Our starting design is a nanobody that sits against a DUF6948 domain-containing protein from Alphaproteobacteria, touching it with its framework and CDR3 loop. The structures are computed, and the effects on binding, however plausible, are only predictions.

The target: MTEQTQTTHPEVGKYCIIRTYSAGVHAGTVAQVSADWHQVTLNASRRIWRWEGAFTLSAVSQTGIDIETSRVAVVVPVIYLNDVIEIIPTTSQARATIEAAHG

The starting nanobody: EVQLVESGGGQVETGGSLRLSCQASGSLHRSRSMAWFRQRPGKEREFVATIAGRKKMTTYGSSVKGRFTISRDNAKSTVYLQMNSLKPEDTAVYYCYAIFRFHLSWGQGTQVTVSS

Co-folded model of the target and the binder:
Amino acid sequence: MTEQTQTTHPEVGKYCIIRTYSAGVHAGTVAQVSADWHQVTLNASRRIWRWEGAFTLSAVSQTGIDIETSRVAVVVPVIYLNDVIEIIPTTSQARATIEAAHG
Amino acid sequence: EVQLVESGGGQVETGGSLRLSCQASGSLHRSRSMAWFRQRPGKEREFVATIAGRKKMTTYGSSVKGRFTISRDNAKSTVYLQMNSLKPEDTAVYYCYAIFRFHLSWGQGTQVTVSS
């Protein structure tokens, strides 16, 4: 059985939460991840200034956020993030709440 | 832990109506808001409607506004979604969603099928 080595990050094409060292937390569809994982390009990205309804980003990625009280920025078509420290894929329900949250 | 169970799904003709219910196993007084989401075949899960517990303020997704009504009966620990003027595009699994201070709860979903 022959395995094919991936040349792209496995999360490309998936909706993810990205935590950066000093540029906050963002969610969007991963367009590109640098080979060292420190740089991520997101499409249709929203910055999550404050999340409610979940204690940790792990919980946010699984169940989502409080769509009424969380503070999520308007969507931007693309953002280039530096100093990435976490790339966390989301469930469909978590994504739906992040997209539904009011700005 | 609060568990949410949806019911009232089924098959209905275009132009018909259905009423979905979401029963909470715990006390809804700890819930800040309740909402419905749906997932259409081949699509991402999307927001349908929310009702905020304190003022009973409602918000609707643009595709359902004017056709769907969300309501809440705290005595029965239940939230409802009245769906009128149903279209084939409303065919989806409908999920109940409850917002608590420190966590969120999701139901397992109920299938709604709108035939032509």

We number each chain sequentially, without an antibody scheme. The binder's framework residues Phe37, Glu44, Arg45, Phe47 and Trp106 cover the target's helical stretch from Ser92 to Ala100. In CDR3, Tyr97, Ile99, His103 and Leu104 meet the target around Gly53 and from Thr63 to Asp66.

For this binder, Leu104Ser is predicted to hinder binding severely. The CDR3 leucine rests against the target's Gly53, Thr63, Gly64 and Ile65, whereas serine yields no reliable complex. A small polar side chain probably cannot replace that greasy contact.

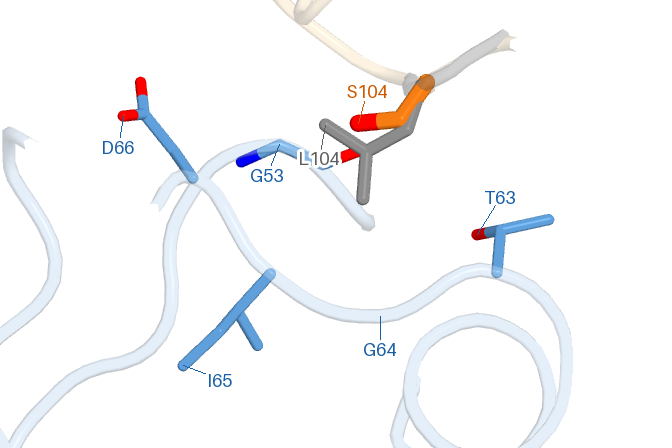
Leu104Ser overlaid on the earlier pose near target Gly53 and Thr63 to Asp66, with the old side chain gray, the new orange and the target blue. Throughout, dashed lines are the polar contacts of just the one model drawn; the text counts only contacts that most of the models share.

In the presence of Tyr97Ser + Phe102Tyr + Leu104Val, predicted binding appears diminished. Tyr97 normally hydrogen-bonds to the backbone of target Ile65, beyond serine's likely reach, while Phe102 only grazes the target. The placement is now uncertain, and we cannot separate these CDR3 mutations.

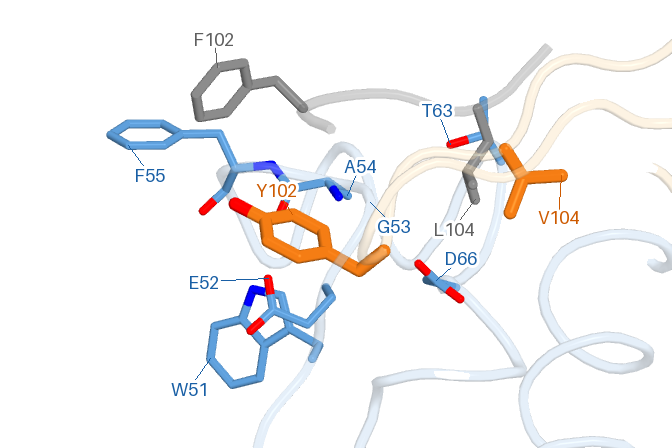
Leu104Val and Phe102Tyr overlaid on the earlier pose near target Gly53, Phe55 and Thr63.

With Ser33Arg + Tyr97Thr + Ile99Phe, the modelled association is strongly disfavored relative to the best design so far. CDR1's Ser33 brushes target Glu68, and Ile99 leans on Asp66. No dependable pose emerges, and losing the tyrosine is only one possible cause.

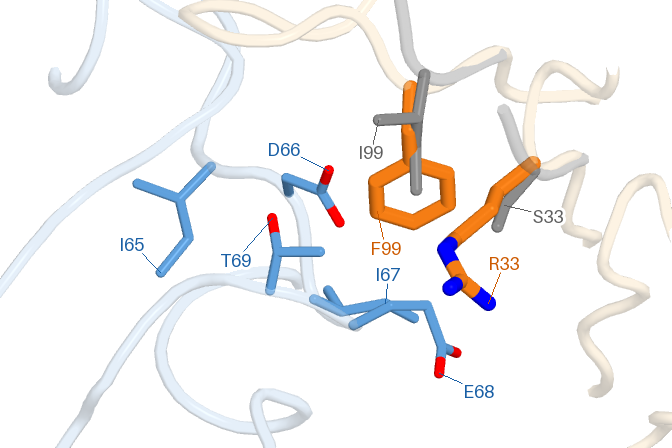
Ile99Phe and Ser33Arg overlaid on the earlier pose near target Asp66 and Glu68.

In simulations, Thr50Pro + Ile99Ser + Leu104Tyr binds far less favorably than the best design so far. Thr50, in CDR2, skims target Ile67 and Glu68. Proline might distort its strand, while the other mutations replace aliphatic contacts, but the unsettled pose cannot tell us which matters.

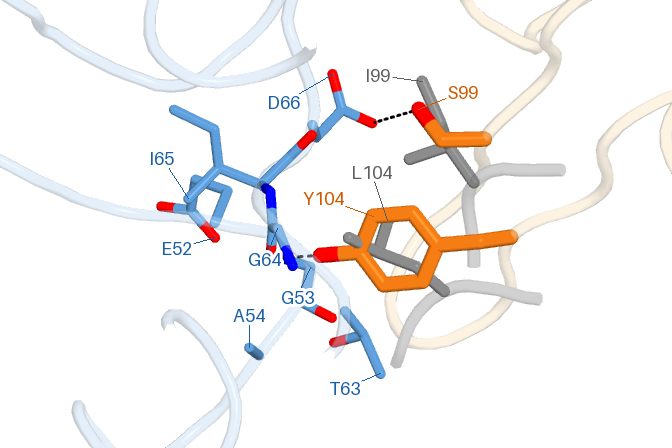
Leu104Tyr and Ile99Ser near target Gly53, Ile65 and Asp66.

For Tyr97Gln, the predicted strength of binding shrinks sharply. Tyrosine bonds to the target's backbone and lies against its Thr97, whereas glutamine gives no trustworthy pose. Hydrogen-bonding ability alone seems insufficient without the ring's reach and shape.

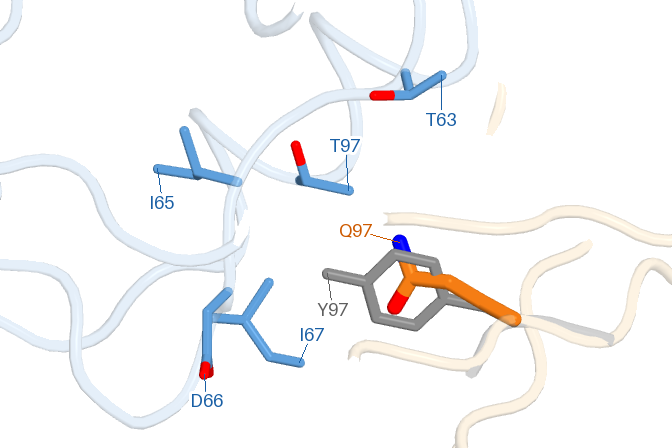
Tyr97Gln overlaid on the earlier pose near target Ile65, Ile67 and Thr97.

Leu104Pro is expected to hinder binding greatly. The leucine's fit against target Ile65 gives way to an ill-defined complex. Proline is nonpolar too, but it restricts the backbone and lacks an amide hydrogen, which may misshape CDR3.

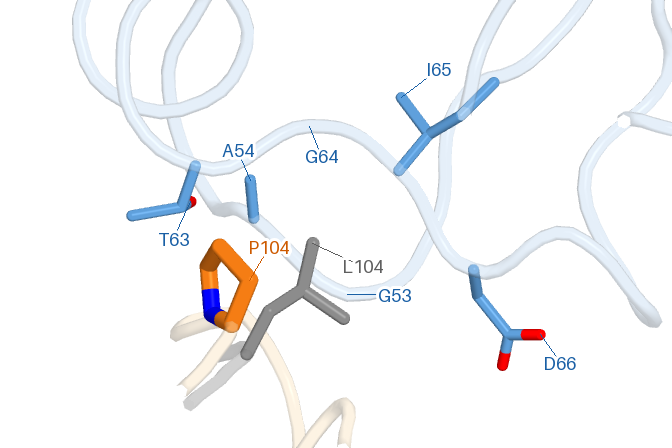
Leu104Pro overlaid on the earlier pose near target Gly53 and Thr63 to Asp66.

With Leu104Trp, computed binding appears much diminished. Again the nanobody finds no convincing placement. The indole is probably too bulky for the space leucine occupies beside the target's glycines.

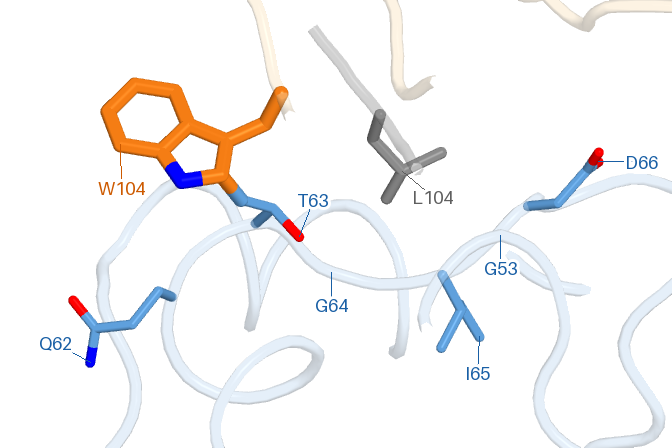
Leu104Trp near target Gly53 and Gln62 to Asp66.

For the binder carrying Ala52Arg, the predicted association is favored over the best design so far. This CDR2 alanine has no lasting contact, but arginine reaches target Glu68 and forms a salt bridge, plausibly explaining the gain. Phe37 and Tyr97 also engage target Ile67, although Leu104 leaves Gly53. We keep this mutation.

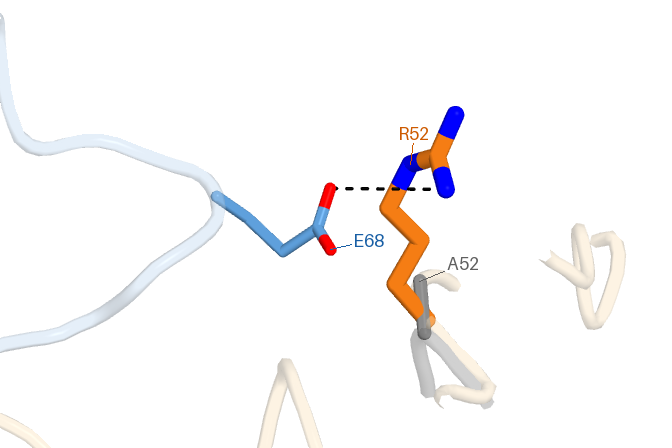
Ala52Arg beside target Glu68.

In simulations, Leu104Thr binds much less favorably than the best design so far. Threonine touches target Asp66 instead of Thr63, Gly64 and Ile65. The nanobody shifts, and Phe37 and Phe47 lose target Ile67. A hydroxyl seems poorly suited to this spot.

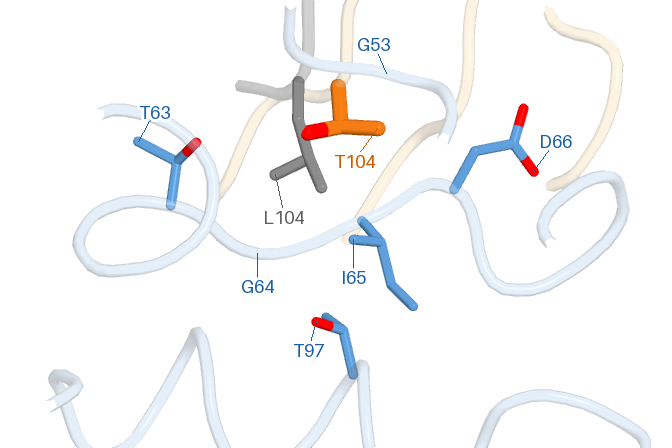
Leu104Thr near target Thr63 to Asp66.

For Ile99Asp + Phe102Asn + Leu104Gln, the computed strength of binding shrinks drastically. Three hydrophobic CDR3 residues turn polar, and no credible pose remains. Asp99 could repel target Asp66, though we cannot single it out.

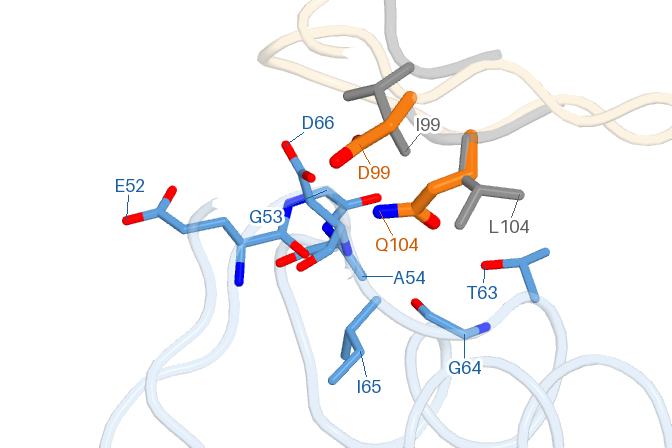
Leu104Gln and Ile99Asp overlaid on the earlier pose near target Ile65 and Asp66.

Tyr97Trp + Ile99Lys + Phe102Tyr is predicted to hinder binding. Lys99 gains a salt bridge to target Asp66, and Tyr102 stays peripheral. Trp97 touches target Asp66 and Ile67 but gives up the hydrogen bond to Ile67's backbone and the contact with Thr97. Those losses may outweigh the charge pairing.

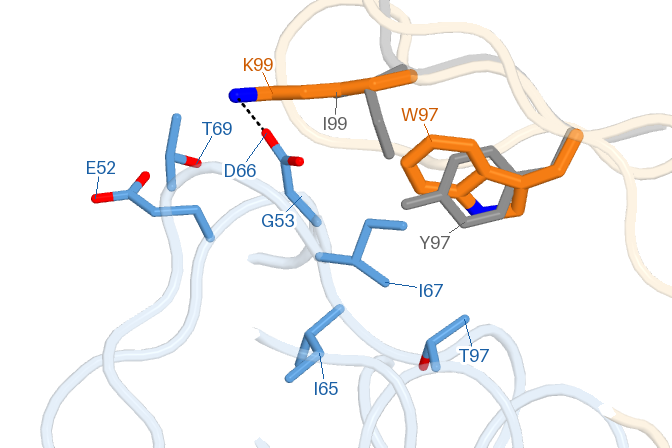
Tyr97Trp and Ile99Lys near target Asp66, Ile67 and Thr97.

In the presence of Arg52Lys + Thr59Gln + Leu104Trp, modelled binding appears greatly diminished. Lysine retains the charge that pairs with target Glu68, and CDR2's Thr59 only brushes target His102, yet the pose becomes unreliable. Trp104, already unfavorable alone, could account for this.

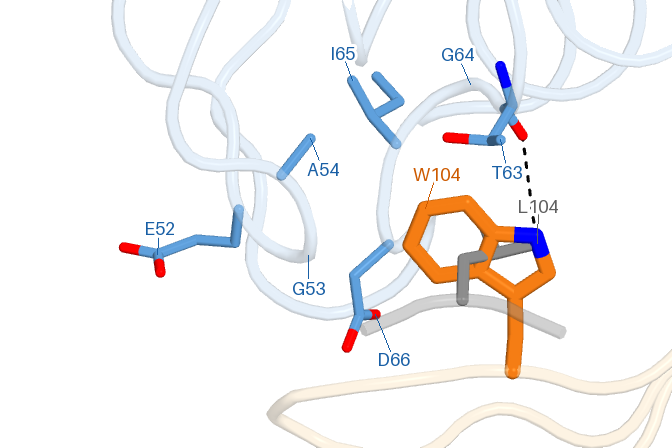
Leu104Trp near target Gly53, Gly64 and Ile65.

With Leu104Val, the computed association is favored over the best design so far. Valine keeps the contact with target Ile65 while releasing Thr63 and Gly64, and the backbones of binder Arg101 and His103 now hydrogen-bond to target Gly53. A shorter side chain may let the loop settle closer, and the contrast with similarly shaped threonine suggests it should stay nonpolar. Val104 joins Arg52.

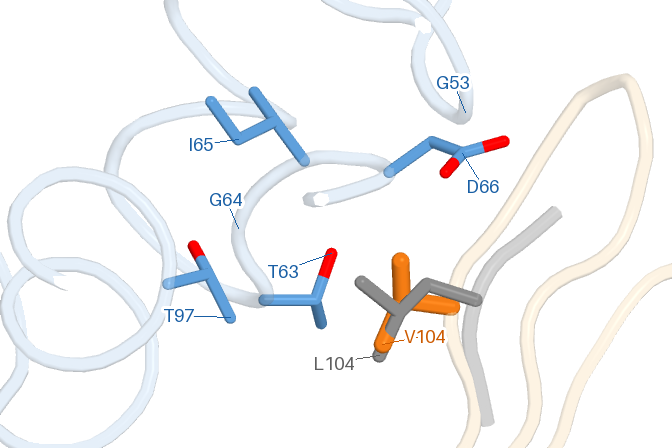
Leu104Val near target Gly53 and Ile65.

In simulations, Ser33Arg binds about as favorably as the best design so far. Where serine grazes target Glu68, arginine rests against it and forms a salt bridge with Asp66. But Arg101 and His103 lose their backbone bonds to target Gly53, perhaps cancelling the benefit. We do not keep this variant.

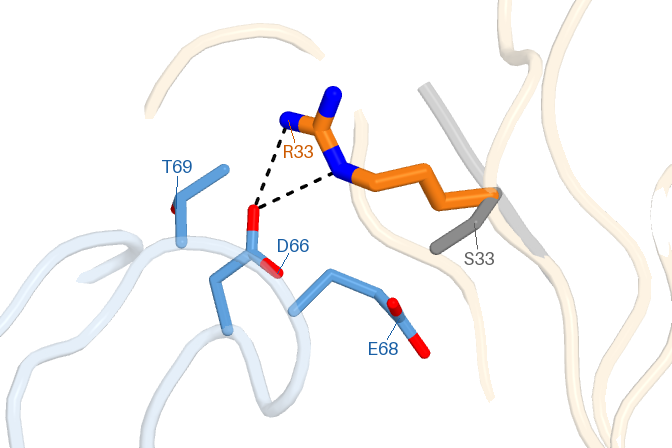
Ser33Arg near target Asp66 and Glu68.

For Ser33Arg + Phe102Gly + His103Arg, the predicted strength of binding grows. Arg33 again pairs with target Asp66. Position 102 gives up its contact with target Phe55, and Arg103 hardly reaches the target. The backbone bonds to Gly53 move from binder Arg101 and His103 to Gly102 and Val104. Glycine's flexibility may let these coexist with the salt bridge, though its role is not isolated. We carry all three mutations forward.

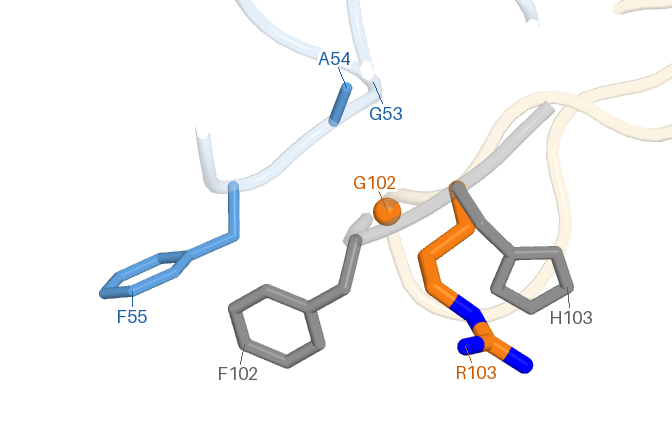
Phe102Gly and His103Arg near target Gly53, Ala54 and Phe55.

Arg30Leu + Ile99Phe + Phe100Ala is expected to hinder binding. Neither position 30 in CDR1 nor 100 in CDR3 holds a contact before or after. Phe99 still touches target Asp66 and adds Glu52 and Gly53, so the contacts do not explain the decline.

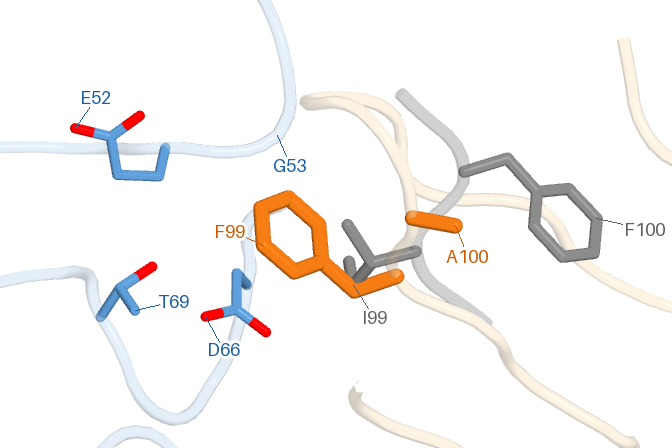
Ile99Phe and Phe100Ala near target Glu52, Gly53 and Asp66.

With Lys56Gly + Ile99Arg + Val104Leu, predicted binding appears much diminished. CDR2's position 56 stays off the interface. Arg99 forms salt bridges with target Glu52 and Asp66 and a hydrogen bond to Thr69, Leu104 adds target Gly64, and binder Arg45 loses its backbone bond to target Ser92. Those contacts hardly explain so large a drop, though undoing the valine may contribute.

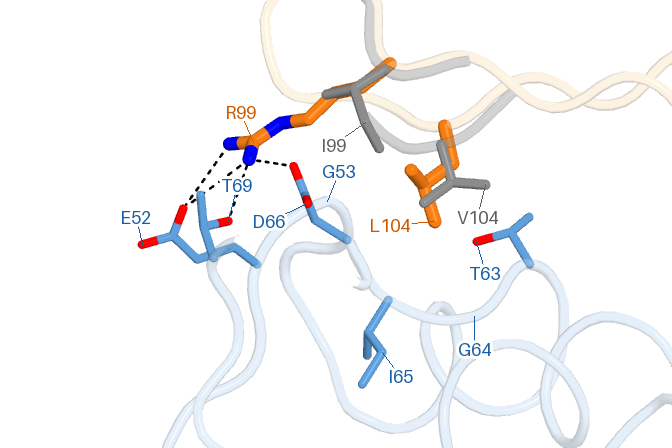
Val104Leu and Ile99Arg near target Glu52, Gly64, Asp66 and Thr69.

The best design overall carries Ser33Arg + Ala52Arg + Phe102Gly + His103Arg + Leu104Val. It is predicted to bind far better than the start, with a confidently modelled interface.

Its sequence: EVQLVESGGGQVETGGSLRLSCQASGSLHRSRRMAWFRQRPGKEREFVATIRGRKKMTTYGSSVKGRFTISRDNAKSTVYLQMNSLKPEDTAVYYCYAIFRGRVSWGQGTQVTVSS

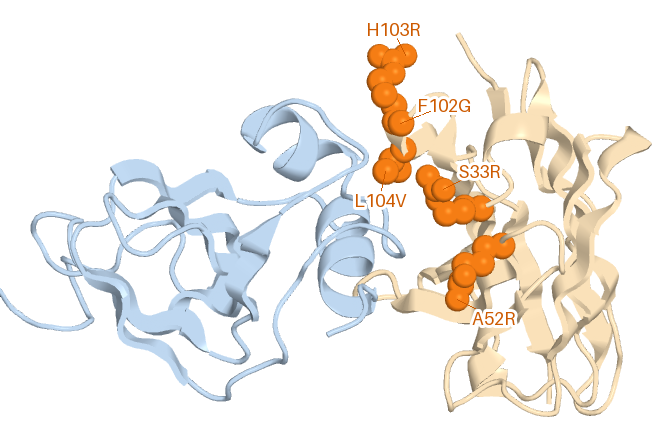
The whole final complex, with the target pale blue, the binder pale orange and the mutated side chains as orange spheres.

So what does this target want? The predictions favor a framework that covers its helix, here through Phe37, Glu44, Arg45, Phe47 and Trp106, none of which was varied. They favor tyrosine at binder position 97, bonding to the backbone of target Ile65 and Ile67, and compact, nonpolar valine at 104, in a loop whose backbone can pair with target Gly53. Arginine at 52 suits target Glu68, while arginine at 33, facing Asp66, comes out ahead only alongside Gly102 and Arg103.

The predictions argue against polar residues, proline or bulky rings at 104, and against replacing Tyr97. Ile99 is safest left alone, although it was only changed alongside other residues. Even on this acidic patch, an extra salt bridge does not guarantee better predicted binding.